# Side-chain edits in a minibinder against O-acetyl-ADP-ribose deacetylase

The target was O-acetyl-ADP-ribose deacetylase from a Chloroflexota bacterium, or possibly one domain of it.

Target sequence: MKAKINRVTIELVQGNLLKQPVVAIVHATDPGLSVPQWLETAAGPDVREACREIGFCEVGSAVITGAGKLGQSHIIHAVGPRWGEGSERGKLANVTWSLLKLAEDNGLRSIAMPAISVGAMGYPVENAAKTILGEIIDFTFEKLRHLRHIIICLDTEPVFEAFTYEFRQQIQALKDAGEGKVRV

The site was a mostly helical surface with adjoining loops, where exposed aromatic side chains lay among charged ones. The binder was a helical protein of 65 residues.

Starting binder sequence: MSAFSKFLARLARIYREYFNDVRSHRRENGGSSSSSSSDDDRDFYRWLGRRLLTRVNAAIRDYLQ

Backbone model:
């Protein structure tokens, strides 16, 4: 599913995050900035070394590194909340805004991101979709110089369907209110 | 509907959603408590404040163009 809201194209796909045609990927990680084996295998050791130099990133925030051997130029490492830890709605909203702000501030025209905190972190998919998509849509109302394309990579059909449903609802709400420039 | 009326309706919707989120947050947290609760409130109200400001500024920009 794809829509343009203001100057930003938002696209929901089922697919491999690492193969998306974007300038940067978003990697969901923990405050220690852990780099899993699948990412190190794909990107090489420079990403982990850059994460070690940064050292720490609090829940609700994000950091940016180079992408090593990946085809993309950057990785944004985003630290989403675990469901049940407290303030997880605000933390999920904050990390979503932070990764978008990092992309814009670093001159990135396109990013691909996962459903942050969904899955192992236990965030209910419908609640996560509402918060993540809400922040993305709000961000399209900022004065953007660079960011034009956001891909949300959703790894299972139930998660994809939940995000697609919520995206349709928020698009319809914009249309009903006459807010923004919306093209589906 | 006039441009001014659409602007006022948009502001009313923005503020209604803000207060609904405050009310839902208070209901989920059961009221005031210890220092750990105040840290959680800080992140929540910082987020709501940024969102309110972003949405109000966007409404103002759209009305004035």
């Amino acid at each position: 599913m794809k829509a343009k809201i203001n100057r930003v194209t938002i696209e929901l796909v089922q697919g491999n995050l690492l193969k998306q045609p974007v300038v940067a990927i978003v990697h969901a990680t923990d405050p220690g900035l852990s780099v899993p084996q699948w990412l190190e295998t794909a990107a090489g050791p420079d990403v982990r070394e850059a994460c070690r130099e940064i050292g720490f990133c609090e829940v609700g925030s994000a950091v940016i590194t180079g992408a090593g051997k990946l085809g993309q130029s950057h990785i944004i490492h985003a630290v989403g909340p675990r469901w049940g830890e407290g303030s997880e709605r605000g933390k999920l909203a904050n990390v979503t805004w932070s990764l978008l702000k990092l992309a814009e501030d670093n001159g990135l025209r396109s990013i691909a991101m996962p459903a942050i905190s969904v899955g192992a972190m236990g965030y209910p998919v419908e609640n996560a979709a509402k918060t993540i998509l809400g922040e993305i849509i709000d961000f399209t109302f900022e004065k953007l110089r660079h960011l034009r394309h956001i891909i949300i990579c959703l790894d299972t059909e139930p998660v994809f369907e939940a995000f697609t449903y919520e995206f349709r609802q928020q698009i319809q709400a914009l249309k009903d209110a006459g807010e923004g420039k919306v093209r589906v | 509907m006039s441009a001014f009326s659409k602007f006022l309706a948009r502001l009313a919707r923005i503020y209604r959603e803000y207060f609904n989120d405050v009310r839902s947050h208070r209901r989920e947290n059961g009221g005031s408590s210890s220092s750990s609760s105040s840290d959680d409130d800080r992140d929540f109200y910082r987020w709501l404040g940024r969102r309110l400001l972003t949405r109000v500024n966007a409404a103002i920009r759209d009305y004035l163009q």

All structures and changes in binding were computed, and none was checked by experiment.

In the starting model, binder helix 2 ran from the target's S87 loop, past W97 and E135, to F141 and K143. Helix 1 added salt bridges to target R89 and E179. Each variant was compared with its parent, the best design at that point.

## R50->P

The predicted effect was negative, and the edit was dropped. Binder R50 had rested against target W97 and formed a salt bridge with E135, whereas the variant could not be placed reliably. Proline removes the charge and disrupts helical backbone hydrogen bonding, so either change could have been responsible.

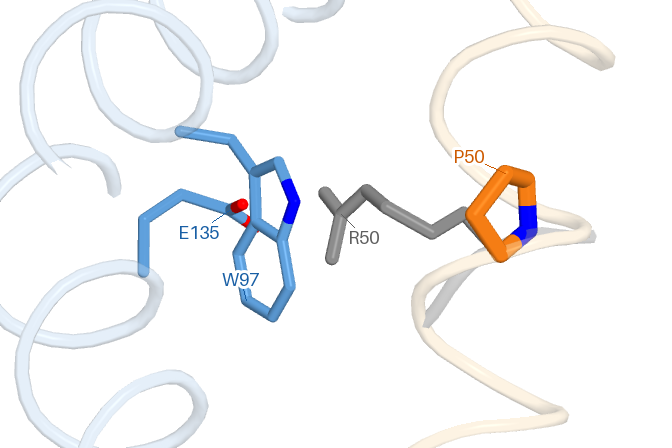
R50->P laid onto the parent's pose, with the old side chain in gray, the new one in orange and target W97 and E135 in blue. These views use one predicted model apiece and draw its polar contacts as dashes; the text counts only contacts that most of the models share.

## R13->K + D21->T + A58->L + D62->K

Together these edits had a negative predicted effect, leaving the parent in place. In helix 1, R13 and D21 had formed salt bridges with target E179 and R89, respectively. In helix 2, A58 had lain against target F141, which D62 only grazed. The variant had no dependable binding mode. Lost charge pairing or crowding by leucine was plausible, but no edit could be singled out.

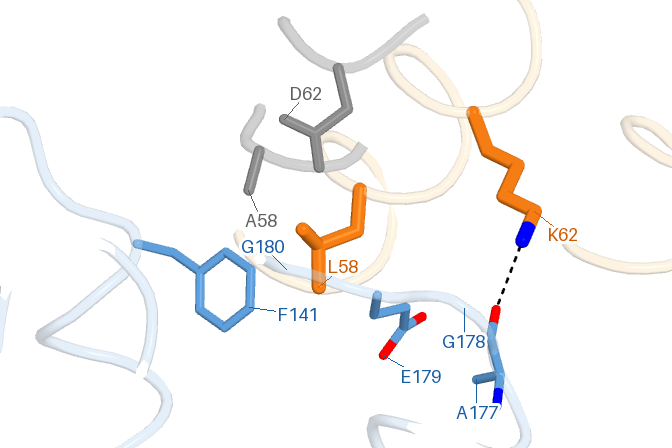
A58->L and D62->K, shown with target F141 and the stretch from A177 to G180.

## R55->Y

The predicted effect was positive, and this variant became the parent. In helix 2, R55 had scarcely reached target D138. Tyrosine hydrogen-bonded to D138 and lay against both it and F141, suggesting that a ring with a polar tip suited this mixed acidic and aromatic patch.

Nearby, binder T54 gained contact with target F141 and a hydrogen bond to E142. Farther away, binder D40 exchanged its backbone hydrogen bond to target S87 for another hydrogen bond to that residue. Binder D21 lost its salt bridge to target R89, and binder W47 its contact with target G90.

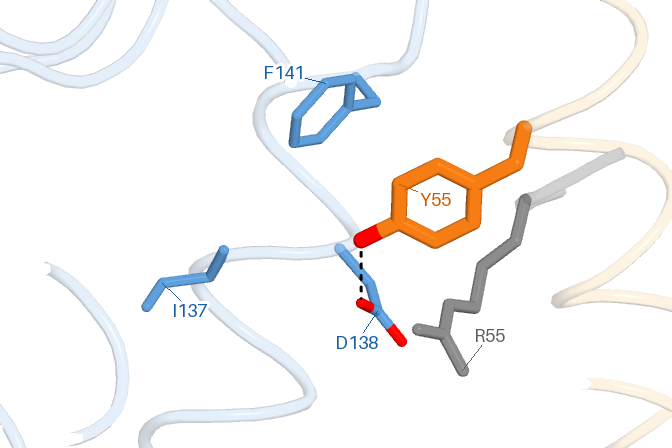
R55->Y beside target I137, D138 and F141.

## Y55->F

This edit had a strongly negative predicted effect, so tyrosine stayed. Phenylalanine kept the ring but lacked the hydroxyl needed to hydrogen-bond with target D138, and no reliable complex emerged. Aromatic contact with target F141 was apparently insufficient on its own.

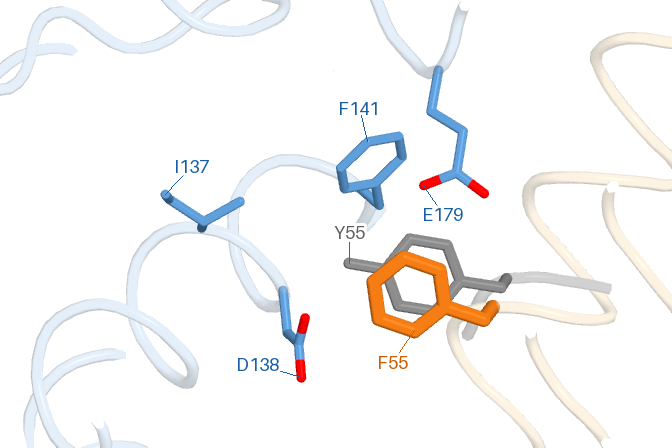
Y55->F with target I137, D138, F141 and E179.

## R10->K

Although the charge was preserved, the predicted effect was strongly negative, and R10 was retained. This helix 1 arginine had formed a salt bridge with target E179, while the lysine variant's position on the target was uncertain. Arginine's longer reach and broader hydrogen-bonding group may have mattered in this parent.

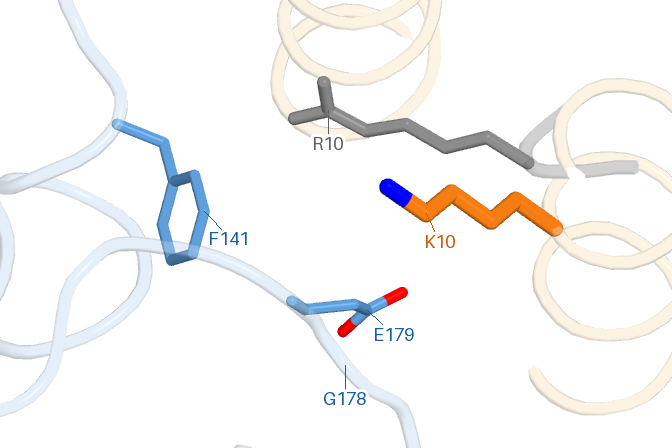
R10->K near target F141, G178 and E179.

## Y55->L

Leucine produced a large negative predicted effect and was discarded. It offered neither the hydroxyl for target D138 nor a flat ring to set against F141, and the binder could not be placed with confidence. Together with the phenylalanine result, this suggested that position 55 needed more than hydrophobicity.

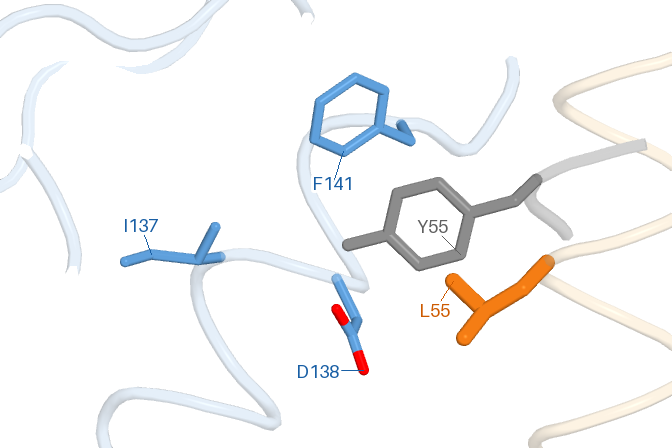
Y55->L alongside target I137, D138 and F141.

## W47->A

The predicted effect of this truncation was positive, and it was carried forward. In the parent, W47 of helix 2 had hydrogen-bonded to target E135, whereas alanine only brushed target A93 and N94. Binder D39, however, gained a backbone hydrogen bond to target S87, and binder D43 settled against target S87 and G90. Removing the bulky indole may have let this end of the helix sit closer, outweighing the lost bond.

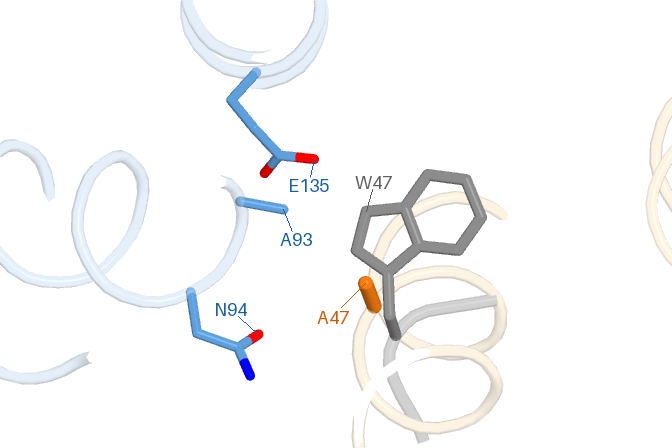
W47->A with target A93, N94 and E135.

## R13->H

The predicted effect was strongly negative, and the parent was kept. The salt bridge from binder R13 to target E179 gave way to a glancing contact, consistent with histidine being shorter and mostly neutral. The binder also shifted, and its D39 and D43 lost their contacts with target S87. The cost may therefore have included this displacement of helix 2.

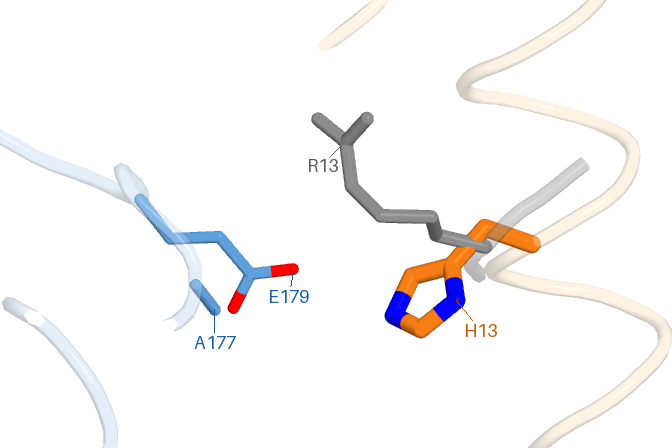
R13->H near target A177 and E179.

## R46->K

This exchange had a positive predicted effect and entered the parent. Both arginine and lysine at this helix 2 position made only marginal contact with target N94. The contacts did not explain the gain.

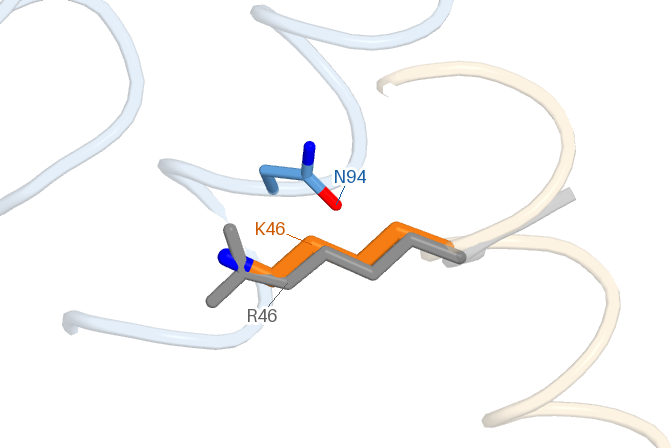
R46->K beside target N94.

## R10->H + A47->Y + R50->Y + R51->Y

The combined predicted effect was strongly negative, and none of the edits was kept. In the parent, R50 had hydrogen-bonded to target N94, lain against W97 and paired with E135, while binder R51 had a salt bridge to target D138. Binder R10 by then had no stable contact. The tyrosines removed positive charges facing acidic residues and restored bulk at position 47. Either could explain why no reliable complex was found.

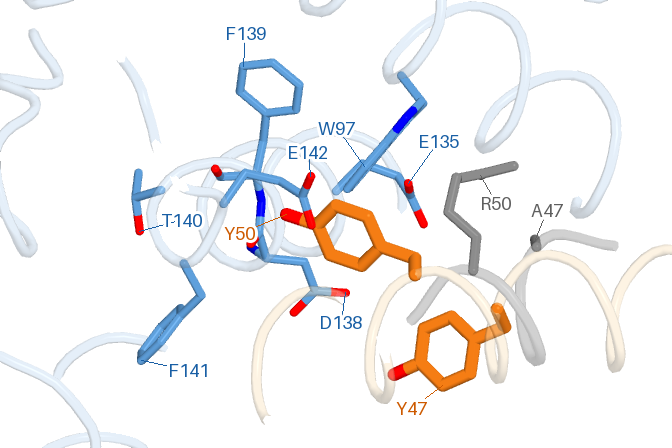
R50->Y and A47->Y laid onto the parent's pose, with target residues including W97, E135, D138 and F141.

## F44->L + A47->L + Y55->R + A58->S

A large negative effect was predicted, so the parent stood. Binder F44 and A47 had made only light contacts, while Y55 and A58 had both met target F141. The variant lacked a well-defined placement. Reversing the favorable tyrosine edit probably contributed, although the other changes were not tested separately.

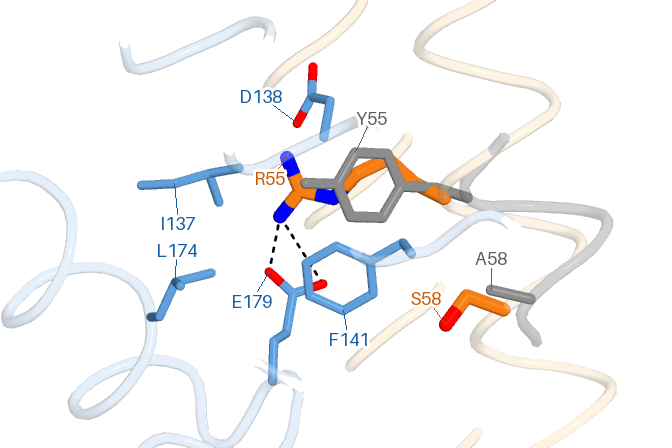
Y55->R and A58->S, with target residues including I137, D138 and F141.

## D39->E + D40->E + R51->K + Q65->E

The predicted effect was positive, and all four edits were carried forward. Binder position 39 traded its backbone hydrogen bond to target S87 for a salt bridge with K91. Binder D43 also paired with K91, while losing its packing against S87. Binder E40 still touched S87 but lacked the hydrogen bonds that D40 had made.

Binder K51 stayed against target D138 without the former salt bridge, and terminal position 65 had no stable contact before or after. Charge pairing around target K91 may have outweighed the losses, but the gain could not be assigned to one edit.

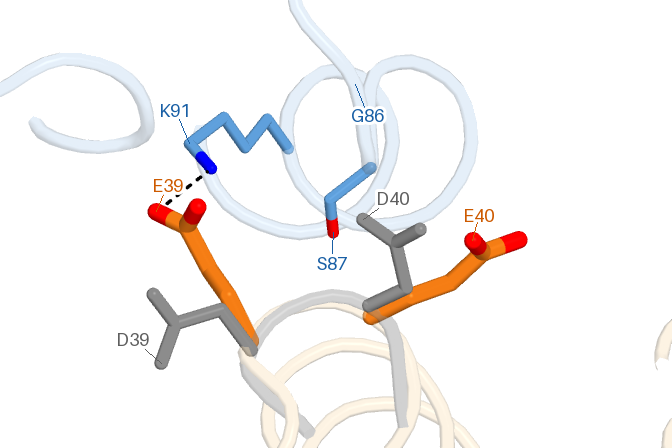
D39->E and D40->E with target G86, S87 and K91.

## S33->A

The predicted effect was neutral, and serine was retained. Neither residue at this binder loop position made lasting contact with the target, which probably explained the tolerance.

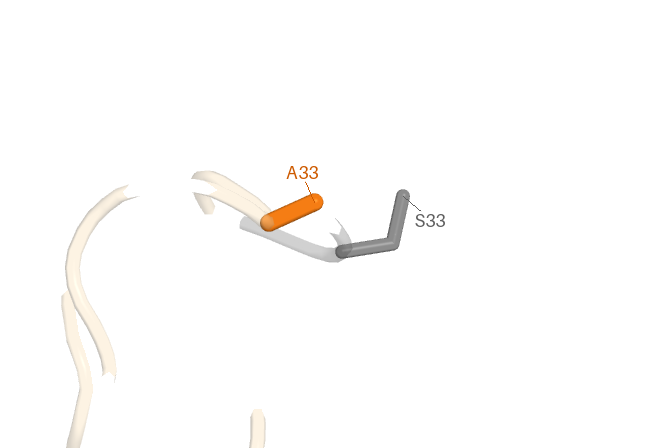
S33->A, with no target residue near enough to be drawn.

## E17->Y + E40->D + T54->Y + R61->N

For this set the predicted effect was strongly negative, and the parent was unchanged. Binder T54 had fitted among target W97, F141 and E142, hydrogen-bonding to the last. Binder R61 had hydrogen-bonded to the backbone of target F141 and rested against K143. Binder E40 had touched target S87, and binder E17 had sat near the like-charged target E179.

The variant gave no trustworthy binding mode. Tyrosine may have been too large at 54, or asparagine too short at 61, and any relief of repulsion at 17 did not compensate.

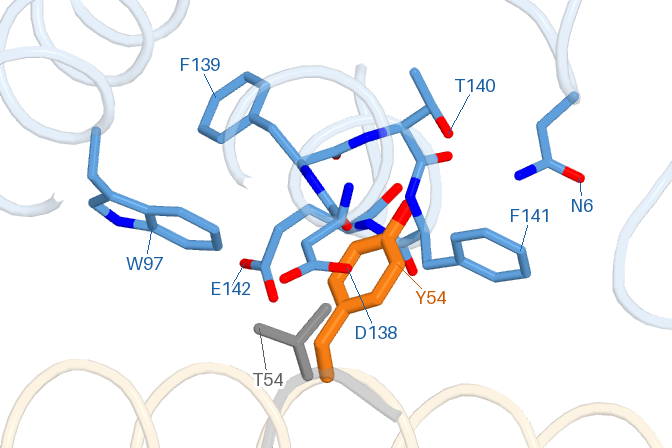
T54->Y laid onto the parent's pose, with target residues including W97, D138, F141 and E142.

## R13->M

Essentially no effect was predicted, and arginine stayed. In this parent, R13 only skimmed target A177 and E179, and methionine made no persistent contact. The salt bridge present when histidine was tried had already gone, so there was probably little left to lose.

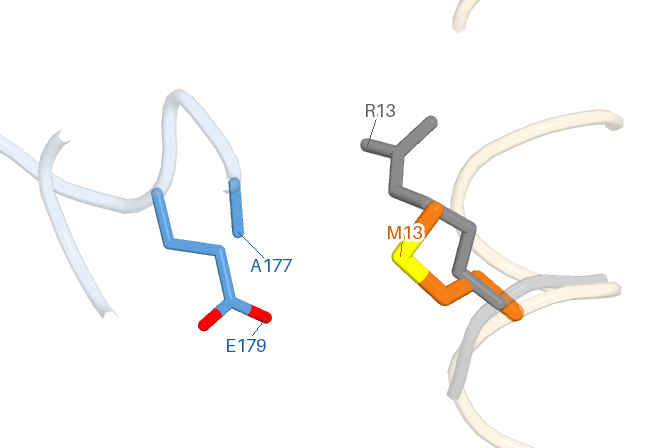
R13->M with target A177 and E179.

## E39->D + D43->N + K46->Y + T54->I

These edits had a strongly negative predicted effect and were set aside. The shorter D39 and neutral N43 both lost their salt bridges to target K91, and N43 also lost the hydrogen bond to target S87. Binder I54 remained against target F141 and E142 but gave up the E142 hydrogen bond and the W97 contact. Binder Y46 gained packing against target N94, and binder E40 a backbone hydrogen bond to target S87. These additions apparently could not offset the losses, whose individual costs were unresolved.

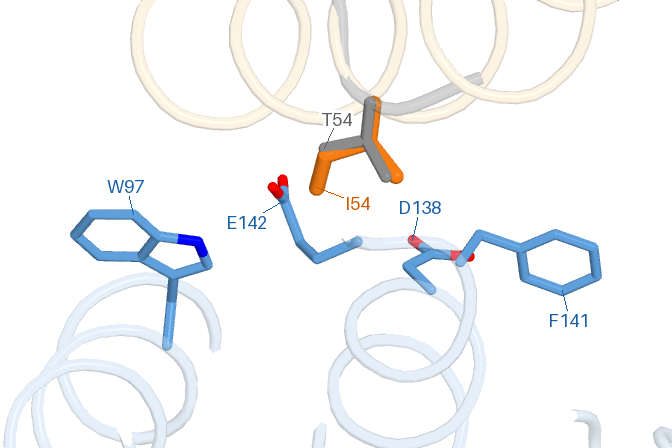
T54->I among target W97, D138, F141 and E142.

## D43->R

Reversing this charge had a strongly negative predicted effect, so aspartate was kept. Binder D43 had hydrogen-bonded to target S87, lain against G90 and paired with K91. With arginine, the binder could not be positioned reliably. A long cationic side chain would be expected to repel K91 and might crowd the close approach to G90.

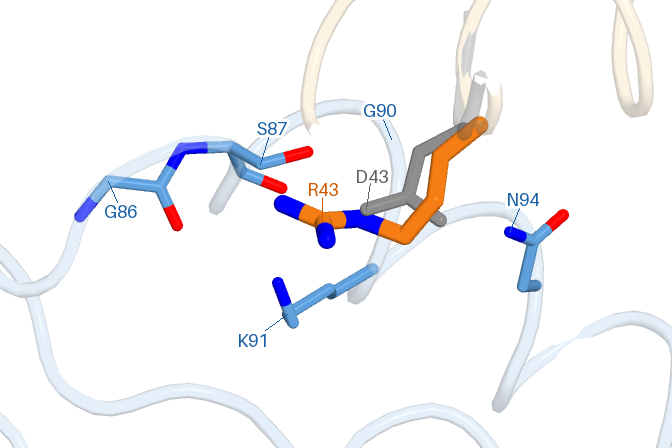
D43->R laid onto the parent's pose, with target G86, S87, G90, K91 and N94.

## R13->N + E39->Q + E40->L + K51->N

The predicted effect was large and negative, and the variant was rejected. Glutamine removed the charge that paired binder position 39 with target K91. Leucine put a nonpolar group beside target S87, and asparagine at 51 shortened and neutralized the side chain facing target D138. No reliable complex resulted. Given the tolerance of methionine at 13, the helix 2 edits were the likelier causes, though none was isolated.

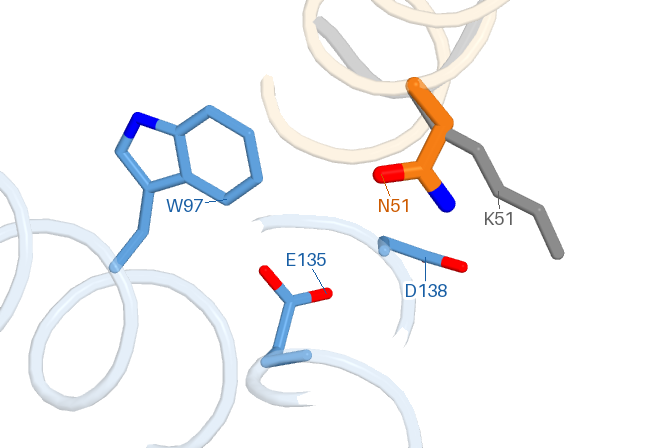
K51->N laid onto the parent's pose, with target W97, E135 and D138.

## The resulting design

The best design carried D39->E + D40->E + R46->K + W47->A + R51->K + R55->Y + Q65->E. Relative to the start, the predicted effect was strongly positive, and the interface was modelled with confidence.

Final binder sequence: MSAFSKFLARLARIYREYFNDVRSHRRENGGSSSSSSSEEDRDFYKALGRKLLTYVNAAIRDYLE

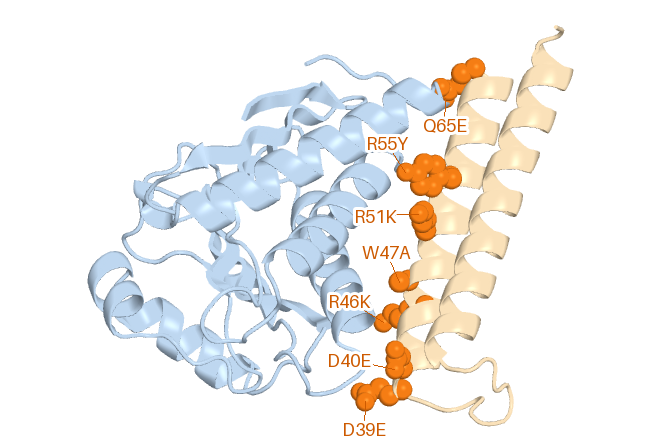
The whole final complex, with the target in pale blue, the binder in pale orange and side chains that differ from the start as orange spheres.

## What the predictions favored

The predictions favored an interface carried by binder helix 2, with chemistry that changed along its length. Its beginning was acidic: E39 and D43 paired with target K91, and E40 met target S87. The middle favored a small alanine over tryptophan at 47 and, for unclear reasons, lysine over arginine at 46. Binder R50 spanned target N94, W97 and E135, while binder K51 faced target D138.

Around target F141, the clearest preference was for tyrosine at binder position 55, combining ring contact with a hydrogen bond to target D138. A compact, hydrogen-bonding T54, a small A58 and a long R61 completed the binder's side of this patch, although these were edited only in combinations. In helix 1, E28 paired with target R89, while R10 and R13 engaged target E179 mainly in earlier parents.

The predictions argued against proline at 50, arginine at 43, and phenylalanine, leucine or arginine at 55. They also disfavored lysine at 10 and histidine at 13 while those positions held salt bridges. More tentatively, they discouraged added bulk at 54 and the removal of charges facing target K91, E135 and D138.